User: The target is the bacterial large ribosomal subunit protein bL21: MKKAVITVAGLQYVVAEGDTINVNRLDADKKSYTFEAMLLIDDKKTTVGTPVVAGSRVVTEVTDAEARGEKVTAIRFKAKKRVTKVRGHKQSLTTLKIKSIA

The starting design is a 77-residue minibinder: SNPFERQARAGVLFAEQMGTPKEIEFVTNEMEAYFKAGAFVVTEEDEEENARIYRRMLRRMRHIKRRKEAEAAAANQ

Predicted starting complex, target first:
Amino acid sequence: MKKAVITVAGLQYVVAEGDTINVNRLDADKKSYTFEAMLLIDDKKTTVGTPVVAGSRVVTEVTDAEARGEKVTAIRFKAKKRVTKVRGHKQSLTTLKIKSIA
Amino acid sequence: SNPFERQARAGVLFAEQMGTPKEIEFVTNEMEAYFKAGAFVVTEEDEEENARIYRRMLRRMRHIKRRKEAEAAAANQ
């Protein structure tokens, strides 16, 4: 099973083929993103990039371009004086499925 | 910042999130080879900084590996 470390929008993610990750929303409206690995782990071989492993490809597919990191928007506690406005702040996330690591 | 540090951090992140004890050993060995080859060393200051980074990485990797080995041993009891 192939595993990798990739950088997406300045953050590092440890991934294996078939994984799903949530990253900060990506700027482009693409249906697929391909990344070079910083670190590539394949059963008996580990390759360390300088800063990326040249020729490596972590192919992903966008499964949800605008996933919410989740909050209930309707929670209120009216019995107290402290009325909590639901924060409309949510993290806009993109869900990527790791299709292949090579 | 320092390219060697970035790679060392990636190795530790892998060890923490997904690495088995054996895989942690593989990554550690590759980082050692990278360190000994002087990757990204241009100045004497780079050598010193990379040595500090390598030693810190090694401590972290050993700790993570030992923890995961202990967790596996406890599960057998």
């Amino acid at each position: 099973m192939k595993k990798a470390v990739i950088t997406v929008a300045g953050l590092q993610y440890v991934v294996a083929e078939g994984d799903t990750i949530n990253v900060n929303r990506l700027d482009a409206d693409k249906k697929s993103y391909t990344f070079e690995a910083m670190l590539l782990i394949d059963d008996k071989k580990t390759t360390v990039g300088t800063p990326v492993v040249a020729g490596s490809r972590v192919v992903t597919e966008v499964t949800d371009a605008e996933a919410r990191g989740e909050k209930v928007t309707a929670i209120r506690f009216k019995a107290k004086k402290r009325v909590t406005k639901v924060r409309g702040h949510k993290q806009s996330l993109t869900t990527l499925k790791i299709k292949s690591i090579a | 910042s320092n390219p060697f540090e970035r790679q060392a951090r990636a190795g530790v992140l892998f060890a923490e999130q997904m690495g088995t004890p054996k895989e942690i050993e593989f990554v550690t060995n590759e980082m050692e080879a990278y360190f000994k080859a002087g990757a990204f060393v241009v100045t004497e200051e780079d050598e010193e900084e990379n040595a500090r980074i390598y030693r810190r990485m090694l401590r972290r990797m050993r700790h993570i590996k030992r923890r995961k080995e202990a967790e596996a041993a406890a599960a057998n009891q």

Where do they meet?

Model: The site consists mostly of target strands, plus a loop carrying G49, T50 and P51. The binder's first helix and the loop after it cover target residues including K3, Q12, V14, M38 and I41, while its second helix runs along target T46, V48 and T50. All structures and binding effects here are computed predictions, not experimental measurements.

User: What does F26->N do in the first round?

Model: Binder F26, in the second helix, only grazes target K44 and T46. The change is a large predicted gain, and this variant becomes the running best. N26 rests against target T46, binder E23 settles against target K3, and binder Q7 loses its packing against target G49. A smaller polar side chain probably suits this polar spot better than a poorly engaged phenyl ring.

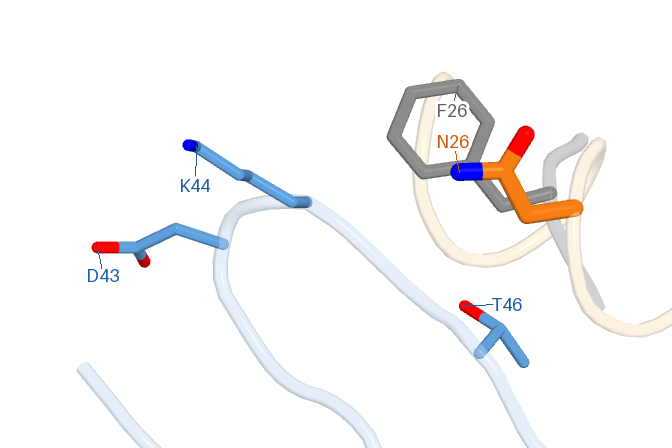
F26->N near target D43, K44 and T46, with the old side chain gray, the new one orange and target residues blue. These views use one predicted model apiece and draw its polar contacts as dashes; some don't hold up in repeat predictions, and the text doesn't count them.

User: What about F14->A?

Model: Binder F14, in the first helix, lies against target K3, L39 and I41. Predicted affinity falls sharply with alanine, so F14 stays. The variant cannot be placed reliably on the target, but a methyl group presumably leaves bare much of the surface the ring covers.

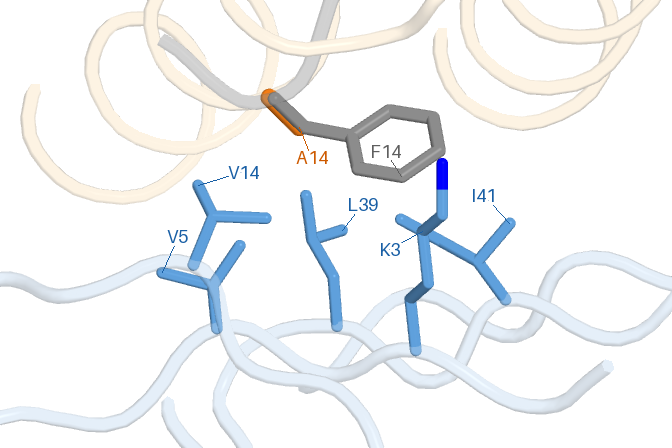
F14->A with target K3, V5, V14, L39 and I41.

User: And F14->I?

Model: This replaces the same ring on target K3, L39 and I41, and the calculation strongly disfavors it. I14 keeps those partners and adds target A4, V5 and V14. However, packing is lost between binder A10 and target M38, binder E23 and target K3, and binder N26 and target T46. The branched side chain may fit only at its neighbors' expense.

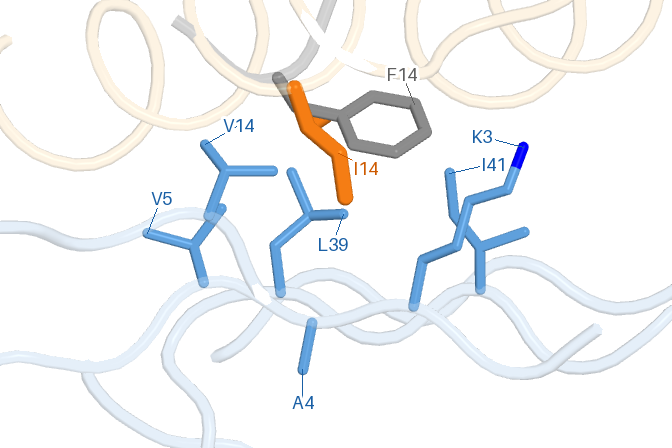
F14->I among target K3, A4, V5, V14, L39 and I41.

User: How does L13->Y fare?

Model: Binder L13, in the first helix, sits on target Q12 and V14. Predicted binding is reduced, and leucine is retained. The tyrosine touches the same residues, while binder R6 and Q7 gain packing against target M38 and G49, respectively. These contacts do not explain the loss.

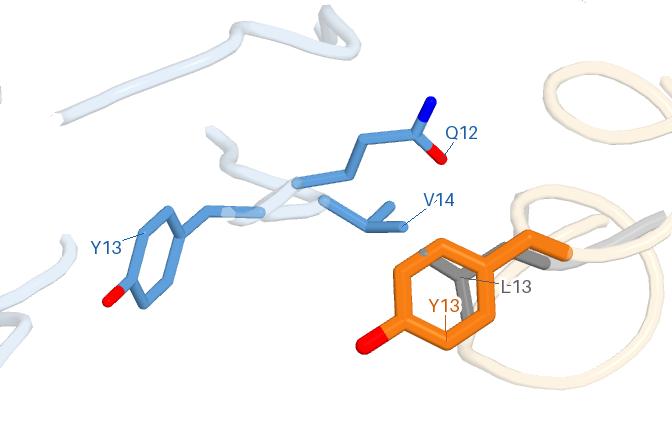
Binder L13->Y beside the target's Q12, Y13 and V14.

User: What happens with L13->E?

Model: An acid takes the place of the leucine on target Q12 and V14. The result is a large predicted loss, with no dependable bound arrangement. A charge is likely costly against the nonpolar side chain of target V14.

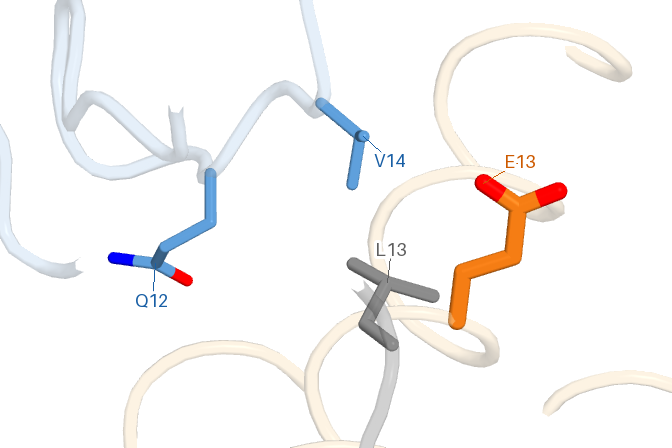
L13->E beside target Q12 and V14.

User: And L13->G?

Model: This removes the side chain that meets target Q12 and V14. It is predicted to be very harmful, and the binder's placement becomes uncertain. Glycine offers little packing surface and tends to loosen helices, either of which could be responsible.

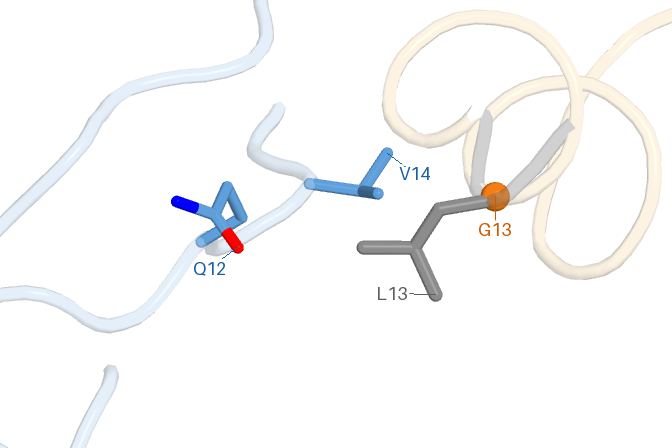
L13->G near target Q12 and V14, with the variant overlaid on the earlier design's pose.

User: What does T20->E do?

Model: Binder T20, in the loop between the first two helices, just brushes target K3. Predicted affinity falls steeply, so threonine stays. No trustworthy pose emerges to show why. Glutamate might disturb the loop or repel binder E23, which forms a salt bridge with that lysine in the starting design.

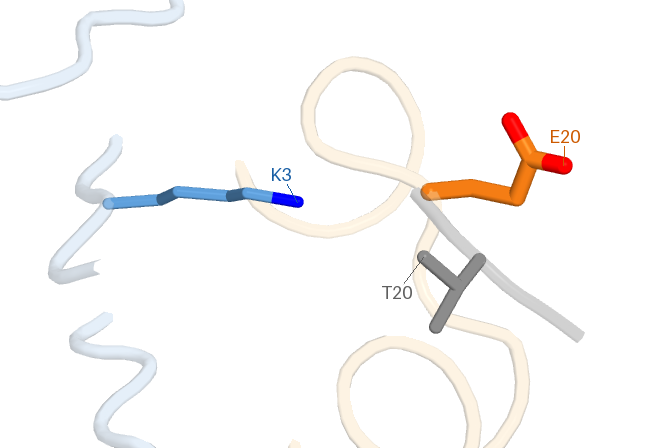
T20->E near target K3, with the variant superimposed on the earlier design's pose.

User: How does N26->S compare with the running best?

Model: Binder N26 leans on target T46. With serine, predicted binding is essentially unchanged, and the running best keeps N26. S26 hydrogen-bonds to target T46 and binder Q7 regains packing against target G49, while binder Y34 loses its hydrogen bond to the backbone of target V48. Another small, neutral polar residue seems to serve equally well.

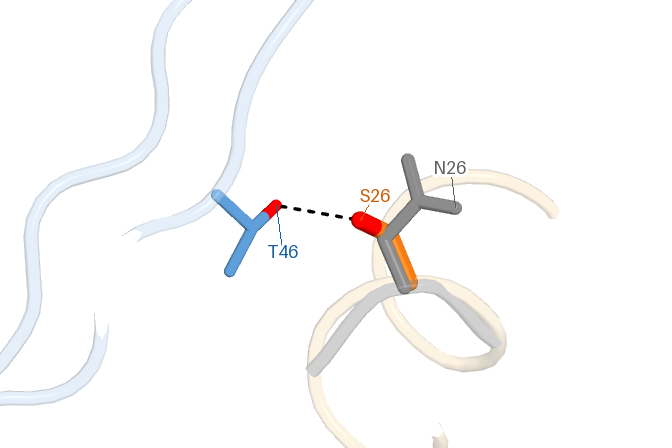
N26->S next to target T46.

User: What about Q17->F?

Model: Binder Q17, in the first helix, touches target V14. The change is disfavored by the calculation and is not kept. F17 still meets that valine, but binder L13 no longer does, suggesting that the ring displaces a useful neighboring contact.

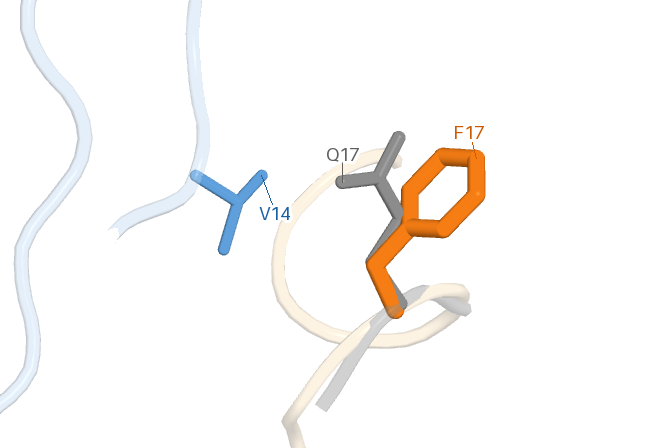
Q17->F next to target V14.

User: What comes of Y34->L?

Model: Binder Y34, in the second helix, lies against target V48 and T50 and hydrogen-bonds to the V48 backbone. Predicted affinity rises with leucine, so the running best now carries F26->N + Y34->L. L34 keeps both packing partners without the hydrogen bond. A compact nonpolar side chain may fit better here, and the bond may add little over one made with water.

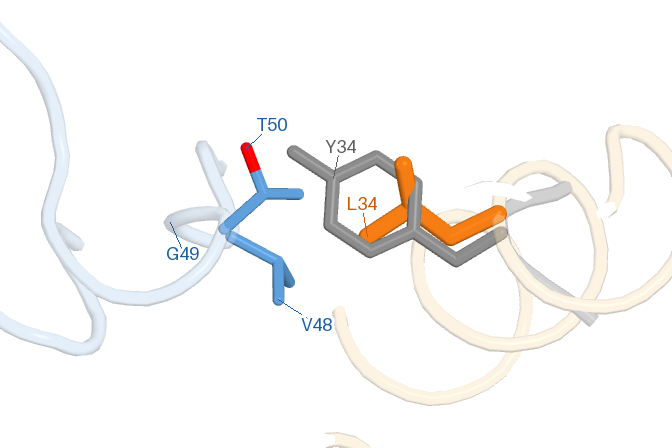
Y34->L with target V48, G49 and T50.

User: And E30->D?

Model: Binder E30, in the second helix, spans target T46 and V48. Shortening it is a predicted loss, so glutamate remains. D30 reaches only V48. Since the charge is the same, reach is a likely cause, perhaps along with aspartate's weaker preference for helices.

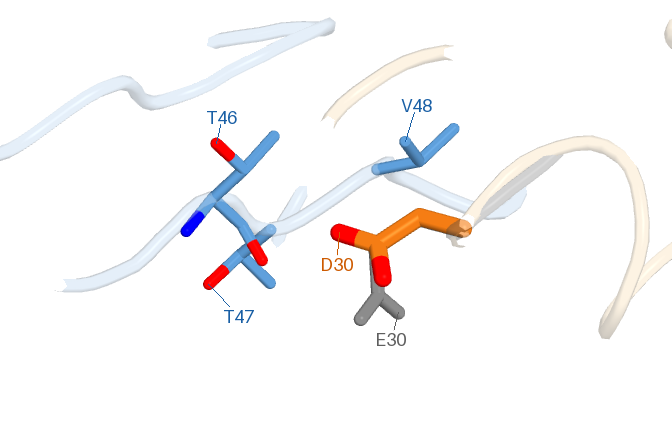
E30->D alongside target T46, T47 and V48.

User: What does G11->S do?

Model: Binder G11, in the first helix, makes only glancing contact with target L39. Serine is predicted to be harmless, but brings no advantage and is not carried forward. It skims L39 just as lightly, and binder Q7 loses contact with target P51. There appears to be room for a small side chain.

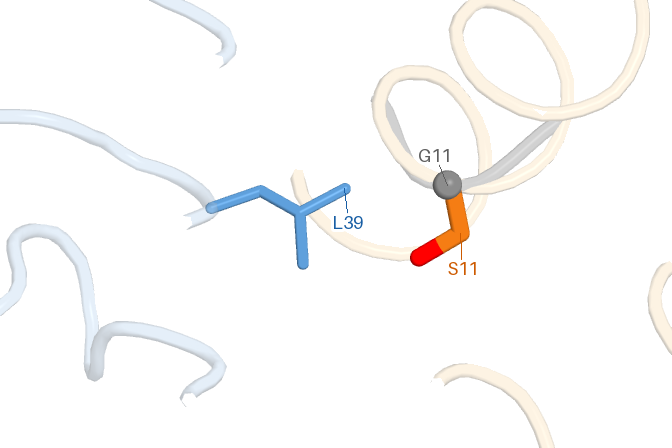
G11->S near target L39.

User: How about F14->M?

Model: In the running best, binder F14 rests on target K3 and I41. Methionine reduces predicted binding, so the ring stays. M14 touches target K3, A4, V5, V14, L39 and I41, but binder A10 parts from target M38 and binder L13 from target V14. As with isoleucine, wider contact at this position seems not to replace the fit of a flat aromatic ring.

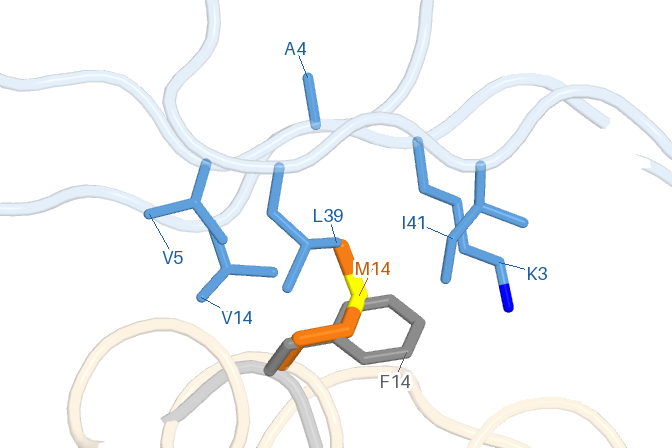
F14->M among target K3, A4, V5, V14, L39 and I41.

User: What happens with N26->D?

Model: The binder amide that meets target T46 becomes an acid of nearly the same shape. The calculation strongly disfavors this. D26 has no lasting target contact and the pose shifts, separating binder Q7, A10 and E30 from target P51, M38 and T46, respectively. The negative charge is the likely cause, possibly through repulsion from target D43 or the binder's own nearby glutamates.

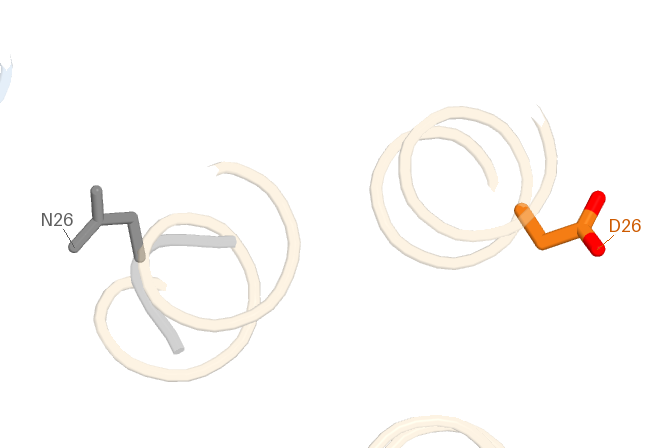
N26->D with the old binder overlaid on the new pose and no target residue near enough to draw.

User: What does L13->Y do now that the binder carries L34?

Model: Binder L13 still sits on target Q12 and V14. This time predicted binding is about unchanged, and leucine stays in the running best. The tyrosine keeps both partners, with no contacts gained or lost elsewhere. The contacts do not explain why the two rounds differ, though tyrosine beats leucine in neither.

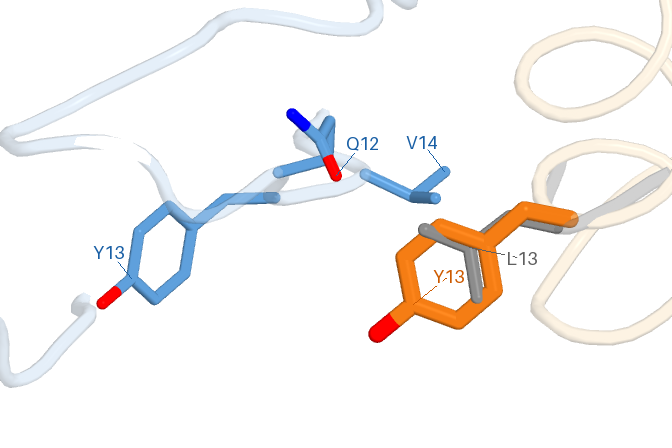
Binder L13->Y with the target's Q12, Y13 and V14.

User: And E30->I?

Model: This swaps out the glutamate lying across target T46 and V48. It is predicted to be harmful and is set aside. I30 touches both residues, yet binder V27 loses target T46 and binder Q7 loses target P51. Together with the aspartate result, this suggests that the position prefers a longer, flexible side chain.

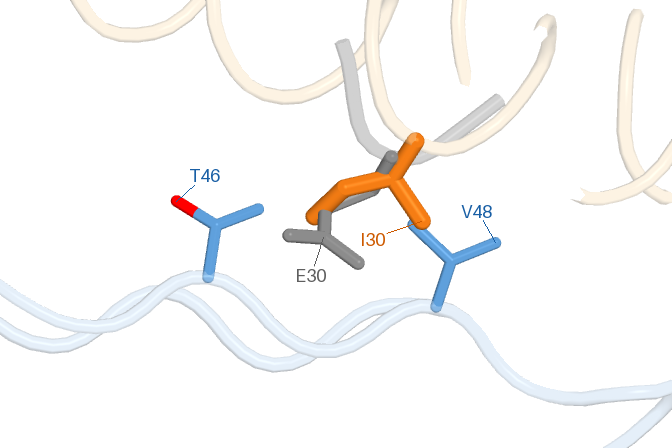
E30->I alongside target T46 and V48.

User: How does N26->H fare?

Model: Binder N26 has target T46 as its partner. Histidine leaves predicted affinity about level, so asparagine is retained. H26 also rests on T46. Its tolerance suggests that being polar and largely uncharged matters more here than being small.

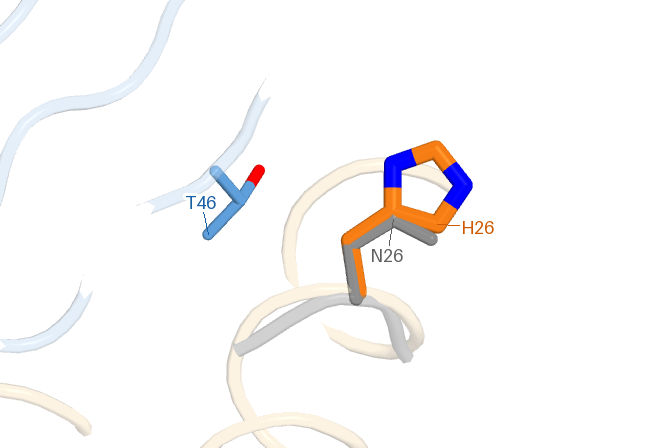
N26->H next to target T46.

User: What about G11->Y?

Model: Binder G11 scarcely reaches target L39. Tyrosine brings a large predicted loss, and glycine stays. Y11 lies against target L39 and V48 and hydrogen-bonds to the backbone of target M38 and G49, while binder F14 gains target V5. Binder Q7, however, loses its own hydrogen bond to the M38 backbone. The bulky ring probably intrudes on a site that Q7 serves better.

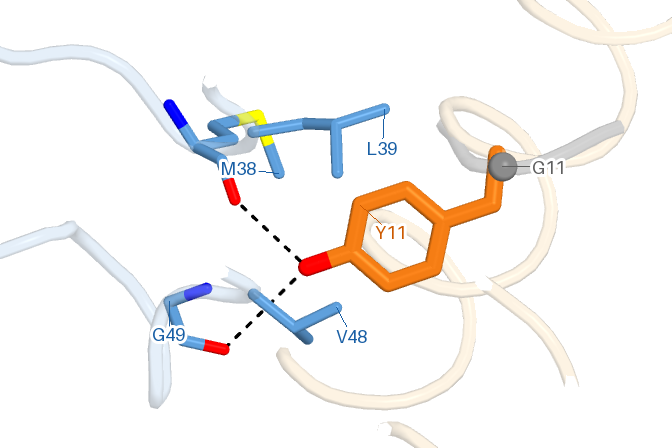
G11->Y with target M38, L39, V48 and G49.

User: And R9->M?

Model: Binder R9, in the first helix, has only marginal contact with target Q12. The change is predicted to be harmless, though not helpful, and is not adopted. M9 makes no persistent contact with the target, so this position probably contributes little to the interface.

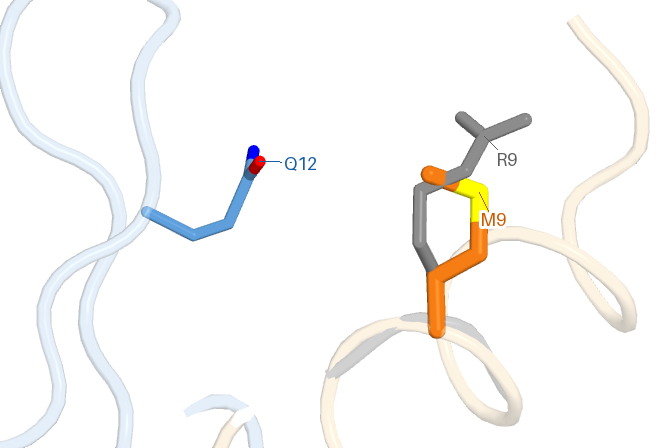
R9->M near target Q12.

User: Which design ranks highest overall?

Model: The one carrying F26->N + Y34->L, whose predicted binding is greatly improved over the start and whose interface is modelled with confidence.

Its sequence is: SNPFERQARAGVLFAEQMGTPKEIENVTNEMEALFKAGAFVVTEEDEEENARIYRRMLRRMRHIKRRKEAEAAAANQ

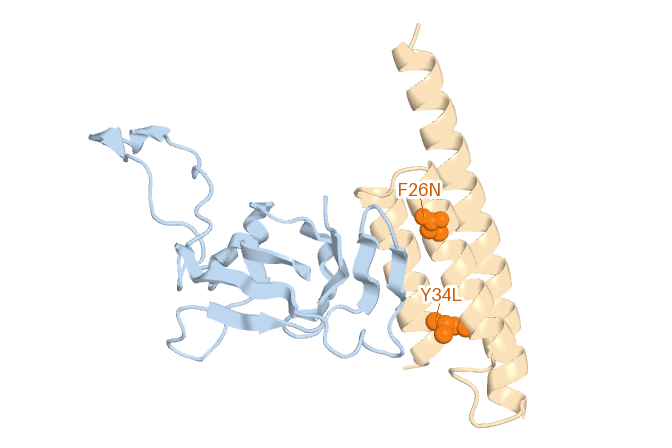
The whole final complex, with the target pale blue, the binder pale orange and the side chains from F26->N + Y34->L as orange spheres.

User: What does this target want from a binder?

Model: Along the binder's first helix, the predictions favor phenylalanine at 14 against target K3 and I41, leucine at 13 on target Q12 and V14, and glutamine over phenylalanine at 17. Position 11 does best when small, apparently leaving binder Q7 free to hydrogen-bond to the backbone of target M38 and G49. Binder M18 covers target K3, V14, V15 and A16, and binder E23 forms a salt bridge with target K3, although no round tests Q7, M18 or E23 directly.

Along the second helix, they favor a neutral polar residue at 26 beside target T46, with asparagine, serine and histidine about equal. They also favor glutamate at 30 across target T46 and V48, and leucine over tyrosine at 34 against target V48 and T50.

The predictions argue against acids at binder positions 13, 20 and 26, glycine at 13, phenylalanine at 26, tyrosine at 11, aspartate or isoleucine at 30, and giving up the ring at 14. Extra contacts at one position are a poor guide on this target, because several changes that add them cost other binder residues theirs and lower predicted affinity.